Interviewer: A tryptophan stands out on one helix of our target, a YbjN domain-containing protein from Rhodobacterales, in a patch bordered by charged side chains. Facing it is a 93-residue minibinder.

The target sequence is: MNINLGIVGAMSAAVLMGTASLAEVTASNASTILDALHEYGYTGTMEKDSDGDPKIASKVSKTDFDVYFYGCTENTNCKSVIFKAGYNLKNGISALKINEWNRNKRFSRAYIDDESDPFLEMDVNLDYDGVGSENFQDTLDWWRVSVENFEDFIDW

The starting binder is: KKTREERRAEQQKRLEKYSPEEQEVLQKGFEIILKRHYRAAEKLAYFDKDADDDDDDEVDLDEDEIYLDALDELLDLVENGDFKIDWFLKKLQ

Predicted complex (target, then binder):
Amino acid sequence: MNINLGIVGAMSAAVLMGTASLAEVTASNASTILDALHEYGYTGTMEKDSDGDPKIASKVSKTDFDVYFYGCTENTNCKSVIFKAGYNLKNGISALKINEWNRNKRFSRAYIDDESDPFLEMDVNLDYDGVGSENFQDTLDWWRVSVENFEDFIDW
Amino acid sequence: KKTREERRAEQQKRLEKYSPEEQEVLQKGFEIILKRHYRAAEKLAYFDKDADDDDDDEVDLDEDEIYLDALDELLDLVENGDFKIDWFLKKLQ
């Protein structure tokens, strides 16, 4: 008598019905990212960029940053985000120093503009099923680590 | 440089401005900020590309300093108006 298969079958059916376990954070629904920021103790204001795509303004440590949405269709159903911060340094910073960051540090990239002002960015793929809330909180922790270390690196 | 005792006394004084109900909400916010601080402290071991993969199981954390820093951050955010307490609670139910 297969009582164990009945129990296993019931658990398997519950697992197959687990479509309710869809990832909580996706770029296709910008509010999931705003909510994830708020839940993890970040400020967040939903805005629109110059193309009408979603954008979230936030801050951490001494840095104001934006979350830009990419791969959007008609200003929604976006596929990824970039966390981006820019810094207005009186004397700028050299490309060689920025290269030092990019050679040695994980989870971000840096560059300078035509005025030698540095920028820090982190791309996050949130296409398809996106990620769970704990994974996204971990990504936010990497952004904070990157920002705080970059602030020290550029003497902000 | 302030001692840890001095920092704790100052934090207690800053908390006394809030009602007991507000302090309960601040405690929940503190737990979130504290989580962020613990996770950030652990990540420093892996932040450099040359980090040794064998530095694996435990990060040597100064828990007293982490607690002090997290509470300072919470109080700064609330006092500056940069962070609304109800945002902390929205998804904790």

What kind of evidence do we have about the site around that tryptophan, the target's Trp142?

Designer: Every structure and every effect on binding comes from assessing computed interfaces, and none is measured. Each trial makes a replacement in the working design, the best binder so far, and is compared with it.

Interviewer: Tell me what I32L does to predicted affinity for the target.

Designer: It lowers it in the prediction. The binder's Ile32, on helix 2, rests against the target's Tyr40, whereas leucine only grazes the target's Glu39. The binder's Lys35, Arg36 and Phe83 also lose contacts. The two side chains are the same size, so isoleucine's branching probably helps seat this region.

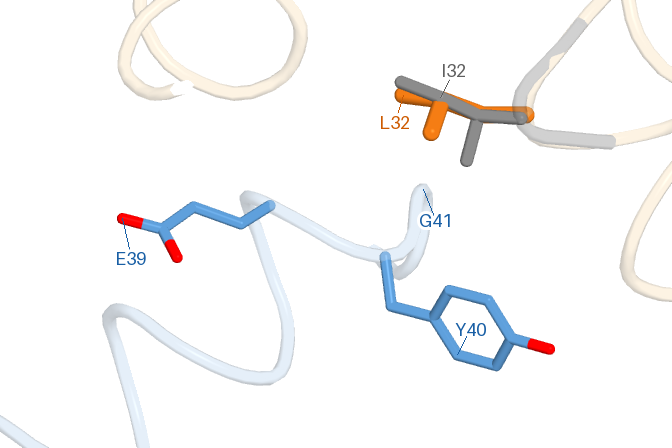
I32L, with the old side chain in gray, the new one in orange, and target residues Glu39, Tyr40 and Gly41 in blue. The close-ups each come from a single predicted structure, whose polar contacts are dashed; the text goes by what most predictions agree on, which may be fewer bonds.

Interviewer: Is A40D expected to enhance or reduce affinity?

Designer: It is expected to reduce it. The binder's Ala40, on helix 2, just brushes the target's Val145. Aspartate forms a salt bridge with the target's Arg144 but sits near its negatively charged Glu148. Although the binder's Arg39 gains a salt bridge, its His37 loses a hydrogen bond, and its Lys35 and Arg36 stop packing against the target's Tyr40. Repulsion and disturbed neighbours may outweigh the new charge pairs.

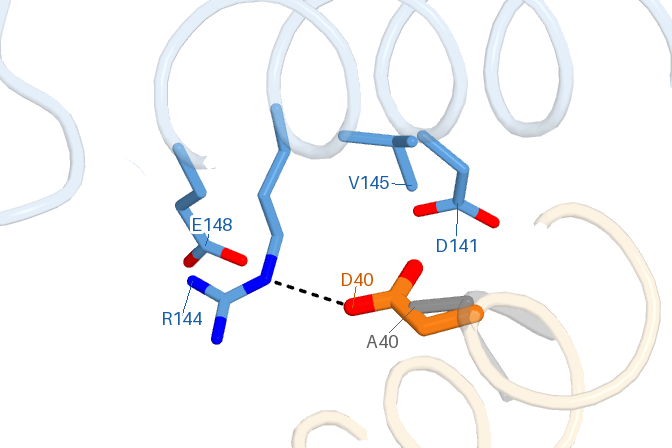
A40D, with the old binder laid onto the new pose, near target residues Arg144, Val145 and Glu148.

Interviewer: If we introduce F47T, should we expect the binder to improve?

Designer: No, expect a steep decline. The binder's Phe47, at the end of helix 2, nestles among the target's Trp101, Lys105, Trp142, Val145, Ser146 and Asn149, with a backbone hydrogen bond to its Arg106. The threonine variant cannot be placed reliably on the target. Presumably a small polar side chain cannot fill the space the ring occupies.

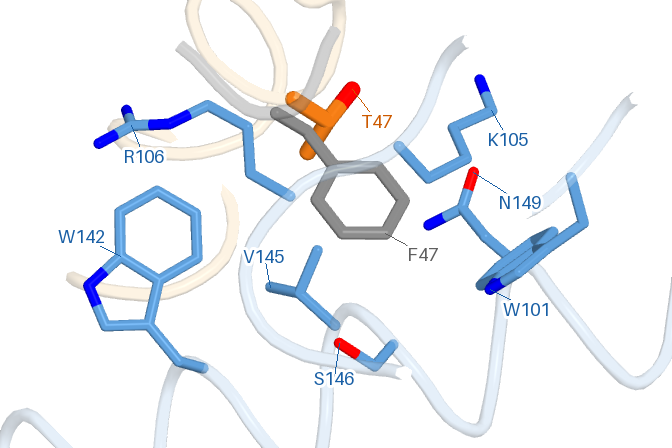
F47T, laid onto the earlier design's pose, among target residues including Trp101, Trp142 and Val145.

Interviewer: Does Y46H bring stronger predicted binding than the working design has?

Designer: No, predicted binding is about the same, so tyrosine stays. The binder's Tyr46, on helix 2, leans on the target's Trp142 and hydrogen-bonds through its backbone to the target's Arg106. Histidine keeps that bond and gives up the packing, while the binder's Arg39 gains a salt bridge to the target's Asp138. The ring contact seems either minor or compensated.

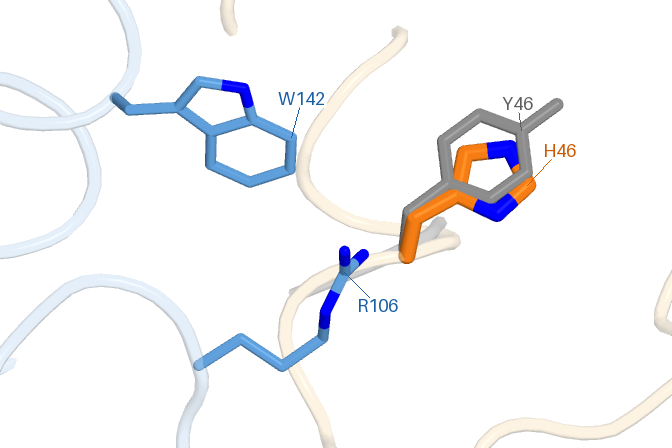
Y46H beside target residues Arg106 and Trp142.

Interviewer: Explain whether the D48Y variant gains or loses modelled affinity.

Designer: It loses a great deal of modelled affinity. The binder's Asp48, in the loop after helix 2, lies against the target's Lys105 and forms a salt bridge with it. With tyrosine, no dependable arrangement of the complex emerges. The missing charge, the added bulk or both could be responsible.

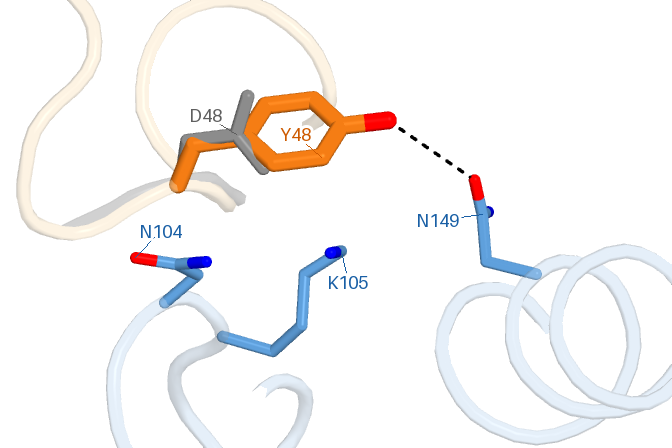
D48Y with target residues Asn104, Lys105 and Asn149.

Interviewer: Does H37N tend to improve or spoil binding in the predictions?

Designer: It improves predicted binding, and H37N enters the working design. The binder's His37, on helix 2, both hydrogen-bonds to the target's Arg144 and presses against it. Asparagine keeps only the hydrogen bond. A compact neutral partner may suit that arginine, but the contacts alone do not explain the gain.

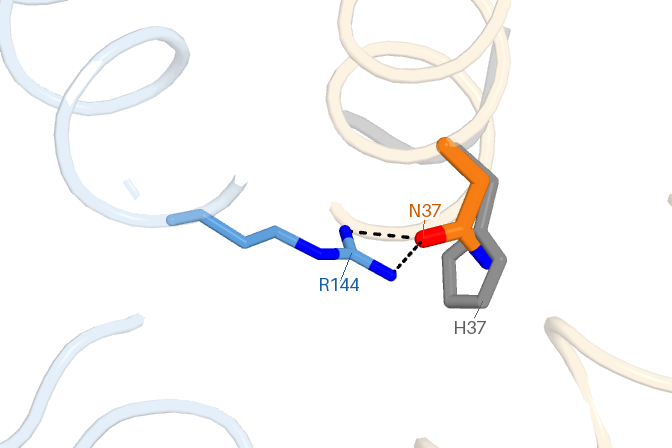
H37N, with the old binder laid onto the new pose, beside the target's Arg144.

Interviewer: What does K43F do to computed affinity?

Designer: Computed affinity falls sharply. The binder's Lys43, on helix 2, runs along the target's Asp141, Trp142 and Val145 and makes a salt bridge with its Asp138. Phenylalanine touches the target's Phe107, Trp142 and Val145, but the bridge is gone, and the binder's Tyr46 and Phe47 both lose contact with Trp142. Lysine offers a flexible hydrocarbon stem with a charged tip, while a rigid ring seems to crowd its neighbours off the tryptophan.

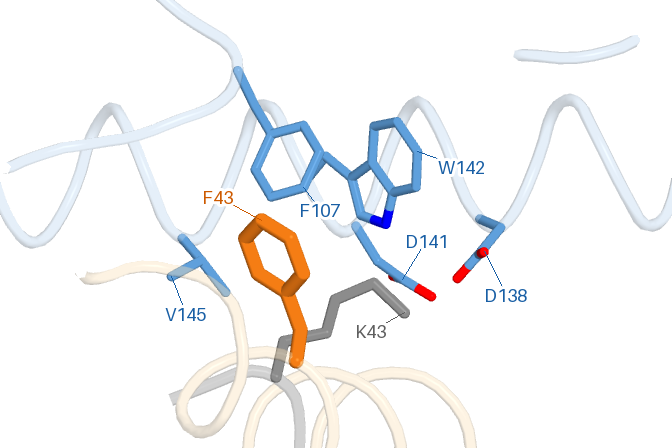
K43F among target residues Phe107, Asp138, Asp141, Trp142 and Val145.

Interviewer: Is R36I expected to be affinity-enhancing or affinity-reducing?

Designer: It is expected to be strongly reducing. The binder's Arg36, on helix 2, hydrogen-bonds to the backbone of the target's Tyr40 and Gly41 and lies against its Tyr40 and Tyr42. Isoleucine removes a positive charge near the target's Arg144, yet leaves the binder's placement uncertain. Arginine's reach and hydrogen bonds probably matter more than that repulsion.

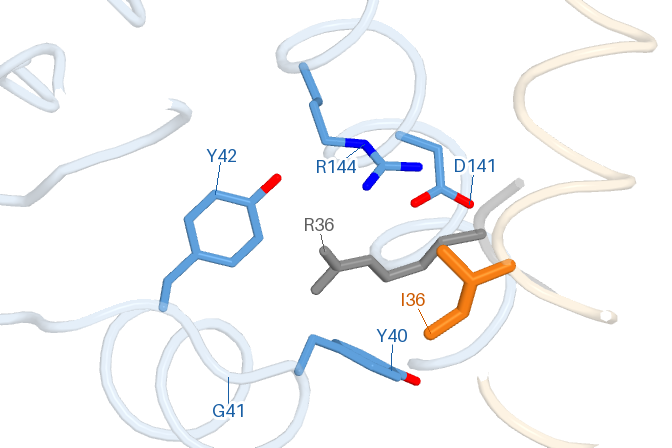
R36I near target residues Tyr40, Gly41, Tyr42 and Arg144.

Interviewer: Should we expect an improvement if we introduce D48N?

Designer: No, expect a large decline. In this binder loop, the salt bridge to the target's Lys105 becomes a hydrogen bond. The binder's Arg36 also loses its bond to the target's Tyr40 backbone, and the binder's Leu71 leaves the target's Leu5. Asparagine is nearly aspartate's shape, so together with the tyrosine trial this points to the negative charge as what counts.

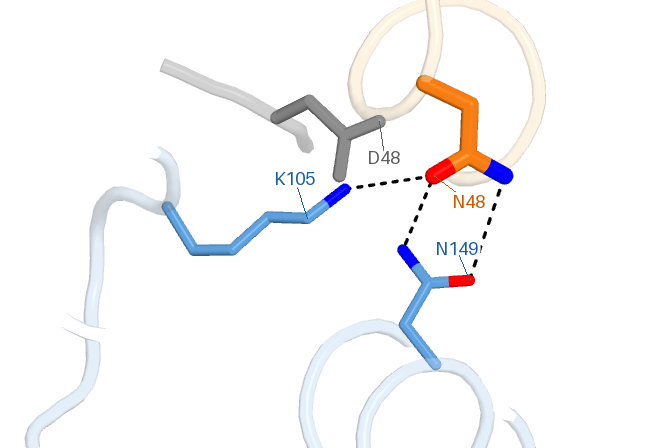
D48N, with the old binder laid onto the new pose, near target residues Lys105 and Asn149.

Interviewer: Does L26E bring about stronger modelled binding?

Designer: No, modelled binding weakens. The binder's Leu26, on helix 2, only skims the target's Ile3, and glutamate finds no lasting partner. The binder's Lys90 gains a salt bridge to the target's Asp35, but the binder's Leu71 loses the target's Leu5. A charge may unsettle the nonpolar packing near the target's amino terminus.

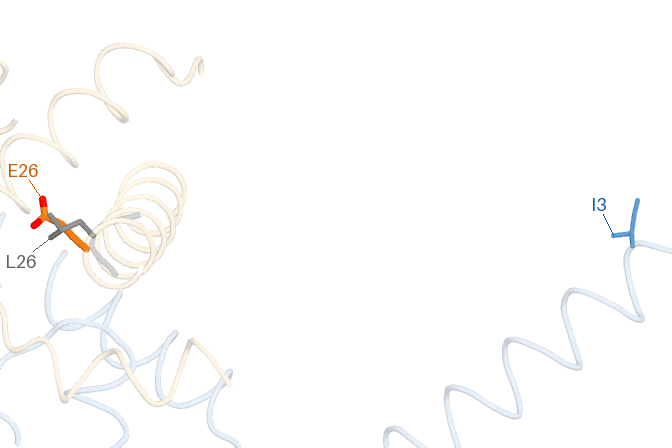
L26E with the target's Ile3.

Interviewer: Explain whether F83H gains or loses predicted affinity against the working design.

Designer: It loses predicted affinity. The binder's Phe83, in the loop before helix 4, covers the target's Gly41. Histidine instead touches and hydrogen-bonds to the target's His38. Meanwhile the binder's Asp82 loses its salt bridge with the target's Lys59, and the binder's Trp87 parts from the target's Thr43. The new bond may draw the loop out of a better position.

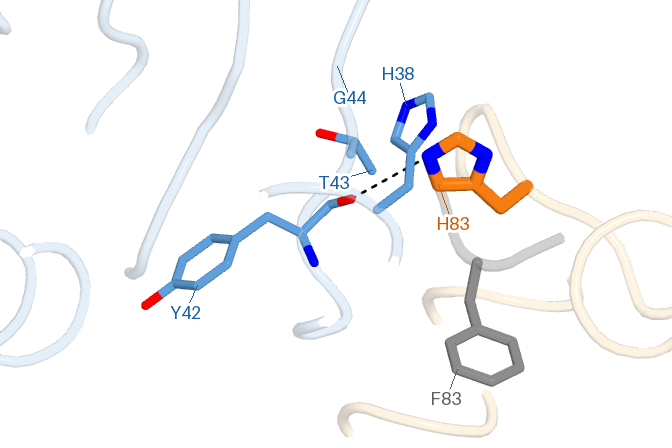
F83H, with the old binder laid onto the new pose, near target residues His38, Tyr42 and Thr43.

Interviewer: Let me know whether R39N tends to improve or spoil computed binding.

Designer: It improves computed binding, so R39N is carried forward with H37N. The binder's Arg39, on helix 2, forms a salt bridge with the target's Glu134 and touches its Asp141. Asparagine gives up the bridge, stays against Asp141 and hydrogen-bonds to it. The backbone of the binder's Arg36 gains a bond to the target's Arg144, though other contacts go, including the bridge from the binder's Lys35 to Glu134. The shorter side chain may let the helix settle more favorably.

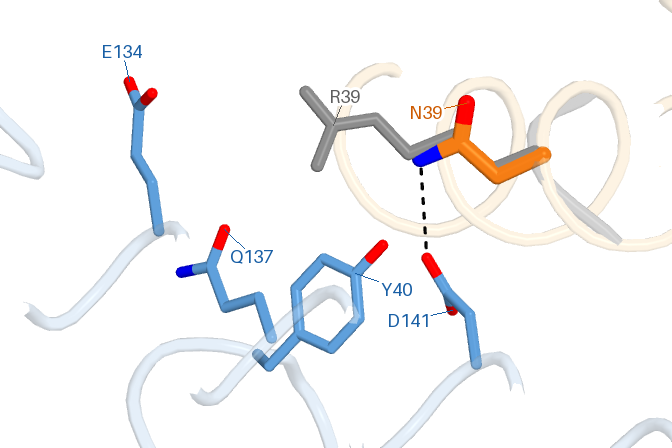
R39N among target residues Tyr40, Glu134, Gln137 and Asp141.

Interviewer: Tell me what W87F does to expected affinity.

Designer: Expected affinity is about unchanged, and tryptophan stays. The binder's Trp87, on helix 4, sits against the target's His38 and Glu39 and hydrogen-bonds to His38. Phenylalanine keeps the packing without the bond, suggesting that the aromatic surface is the useful part.

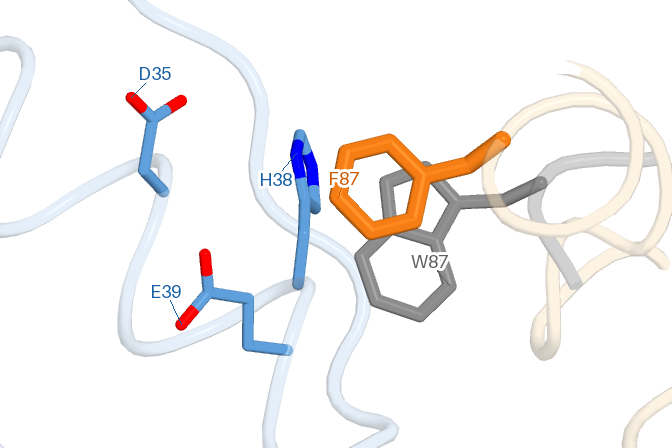
W87F beside target residues Asp35, His38 and Glu39.

Interviewer: Is Y46R expected to enhance affinity or reduce it?

Designer: It is expected to do neither, so it is not kept. Like the binder's tyrosine, arginine touches the target's Trp142 and makes the backbone bond to its Arg106, despite bringing a like charge close to that residue. Histidine also preserves the bond, so the backbone may matter more here than the side chain.

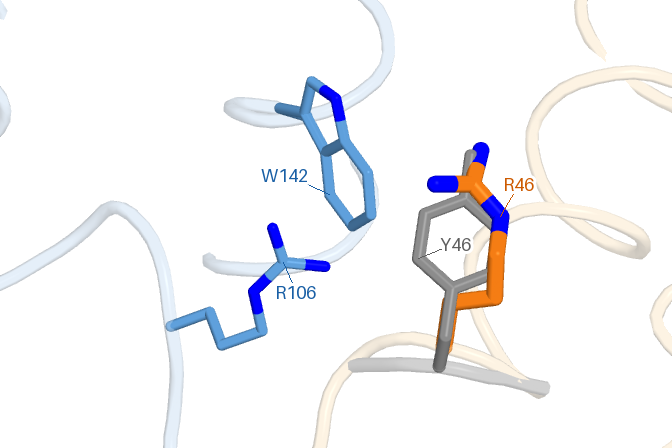
Y46R beside target residues Arg106 and Trp142.

Interviewer: If we introduce F88Y, should the binder improve?

Designer: No, expect no meaningful change, and phenylalanine remains. The binder's Phe88, on helix 4, contacts the target's Glu39. Tyrosine lies against the target's His38 and hydrogen-bonds to its backbone, while the binder's Trp87 loses contact with Glu39. It looks like an even trade.

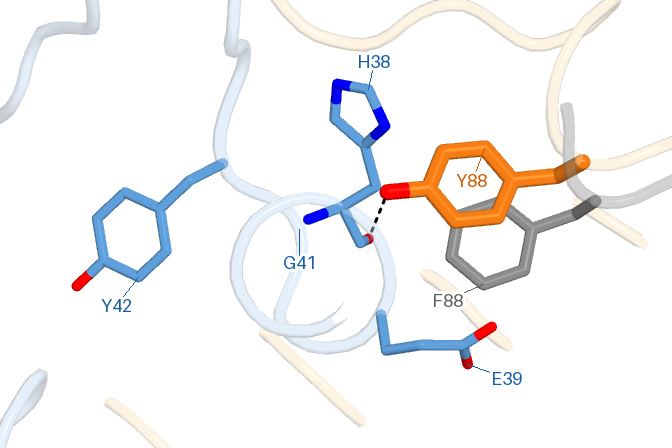
F88Y near target residues His38, Glu39, Gly41 and Tyr42.

Interviewer: Does K84P bring about stronger predicted binding than the working design has?

Designer: Yes, predicted binding is much stronger, and the replacement is kept. The binder's Lys84, in the loop before helix 4, has no consistent target contact. Proline fits against the target's His38, Gly41 and Tyr42. The binder's Phe88 also reaches His38, and its Leu15 meets the target's Ile3. Proline supplies a compact nonpolar ring and restricts the backbone, so it may both add packing and steady the loop.

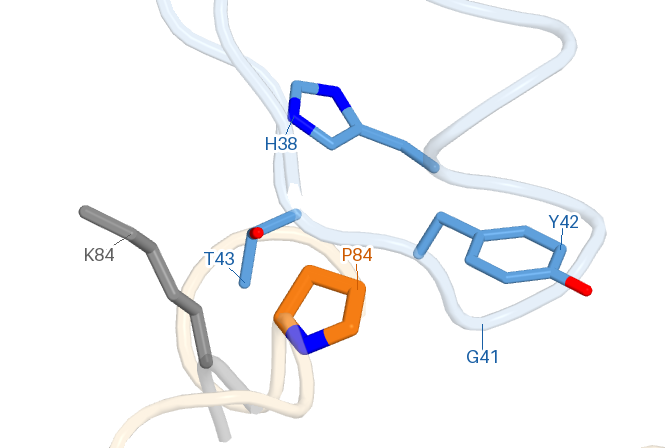
K84P with target residues His38, Gly41, Tyr42 and Thr43.

Interviewer: Which design comes out best overall?

Designer: H37N+R39N+K84P, which is predicted to bind far better than the starting design and has a confidently modelled interface.

Its sequence is: KKTREERRAEQQKRLEKYSPEEQEVLQKGFEIILKRNYNAAEKLAYFDKDADDDDDDEVDLDEDEIYLDALDELLDLVENGDFPIDWFLKKLQ

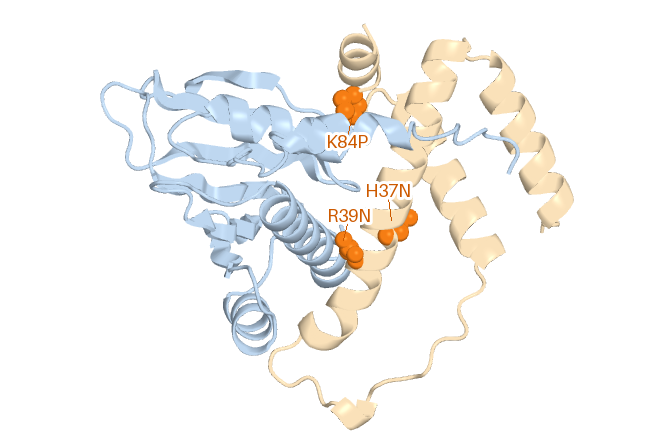
The whole final complex, with the target in pale blue, the binder in pale orange, and the side chains of H37N+R39N+K84P as orange spheres.

Interviewer: What does this target want from a binder?

Designer: The predictions favor an interface carried by binder helix 2 and the loop after it. They favor an aromatic ring at binder position 47 beside the target's Trp101 and Trp142, a negative charge at 48 for its Lys105, and lysine at 43 for its Asp138. Around the target's Tyr40, they favor the binder's Ile32 and Arg36, while compact, neutral hydrogen-bonding side chains at binder positions 37 and 39 suit the target's Arg144 and Asp141.

Near the target's His38 and Gly41, the predictions favor phenylalanine at binder position 83 and proline at 84. Binder positions 87 and 88 accept the other aromatics tried, and 46 tolerates histidine or arginine. They disfavor acidic side chains at binder positions 26 and 40, a ring at 43, a small polar residue at 47, and giving up the arginine at 36 or the charge at 48.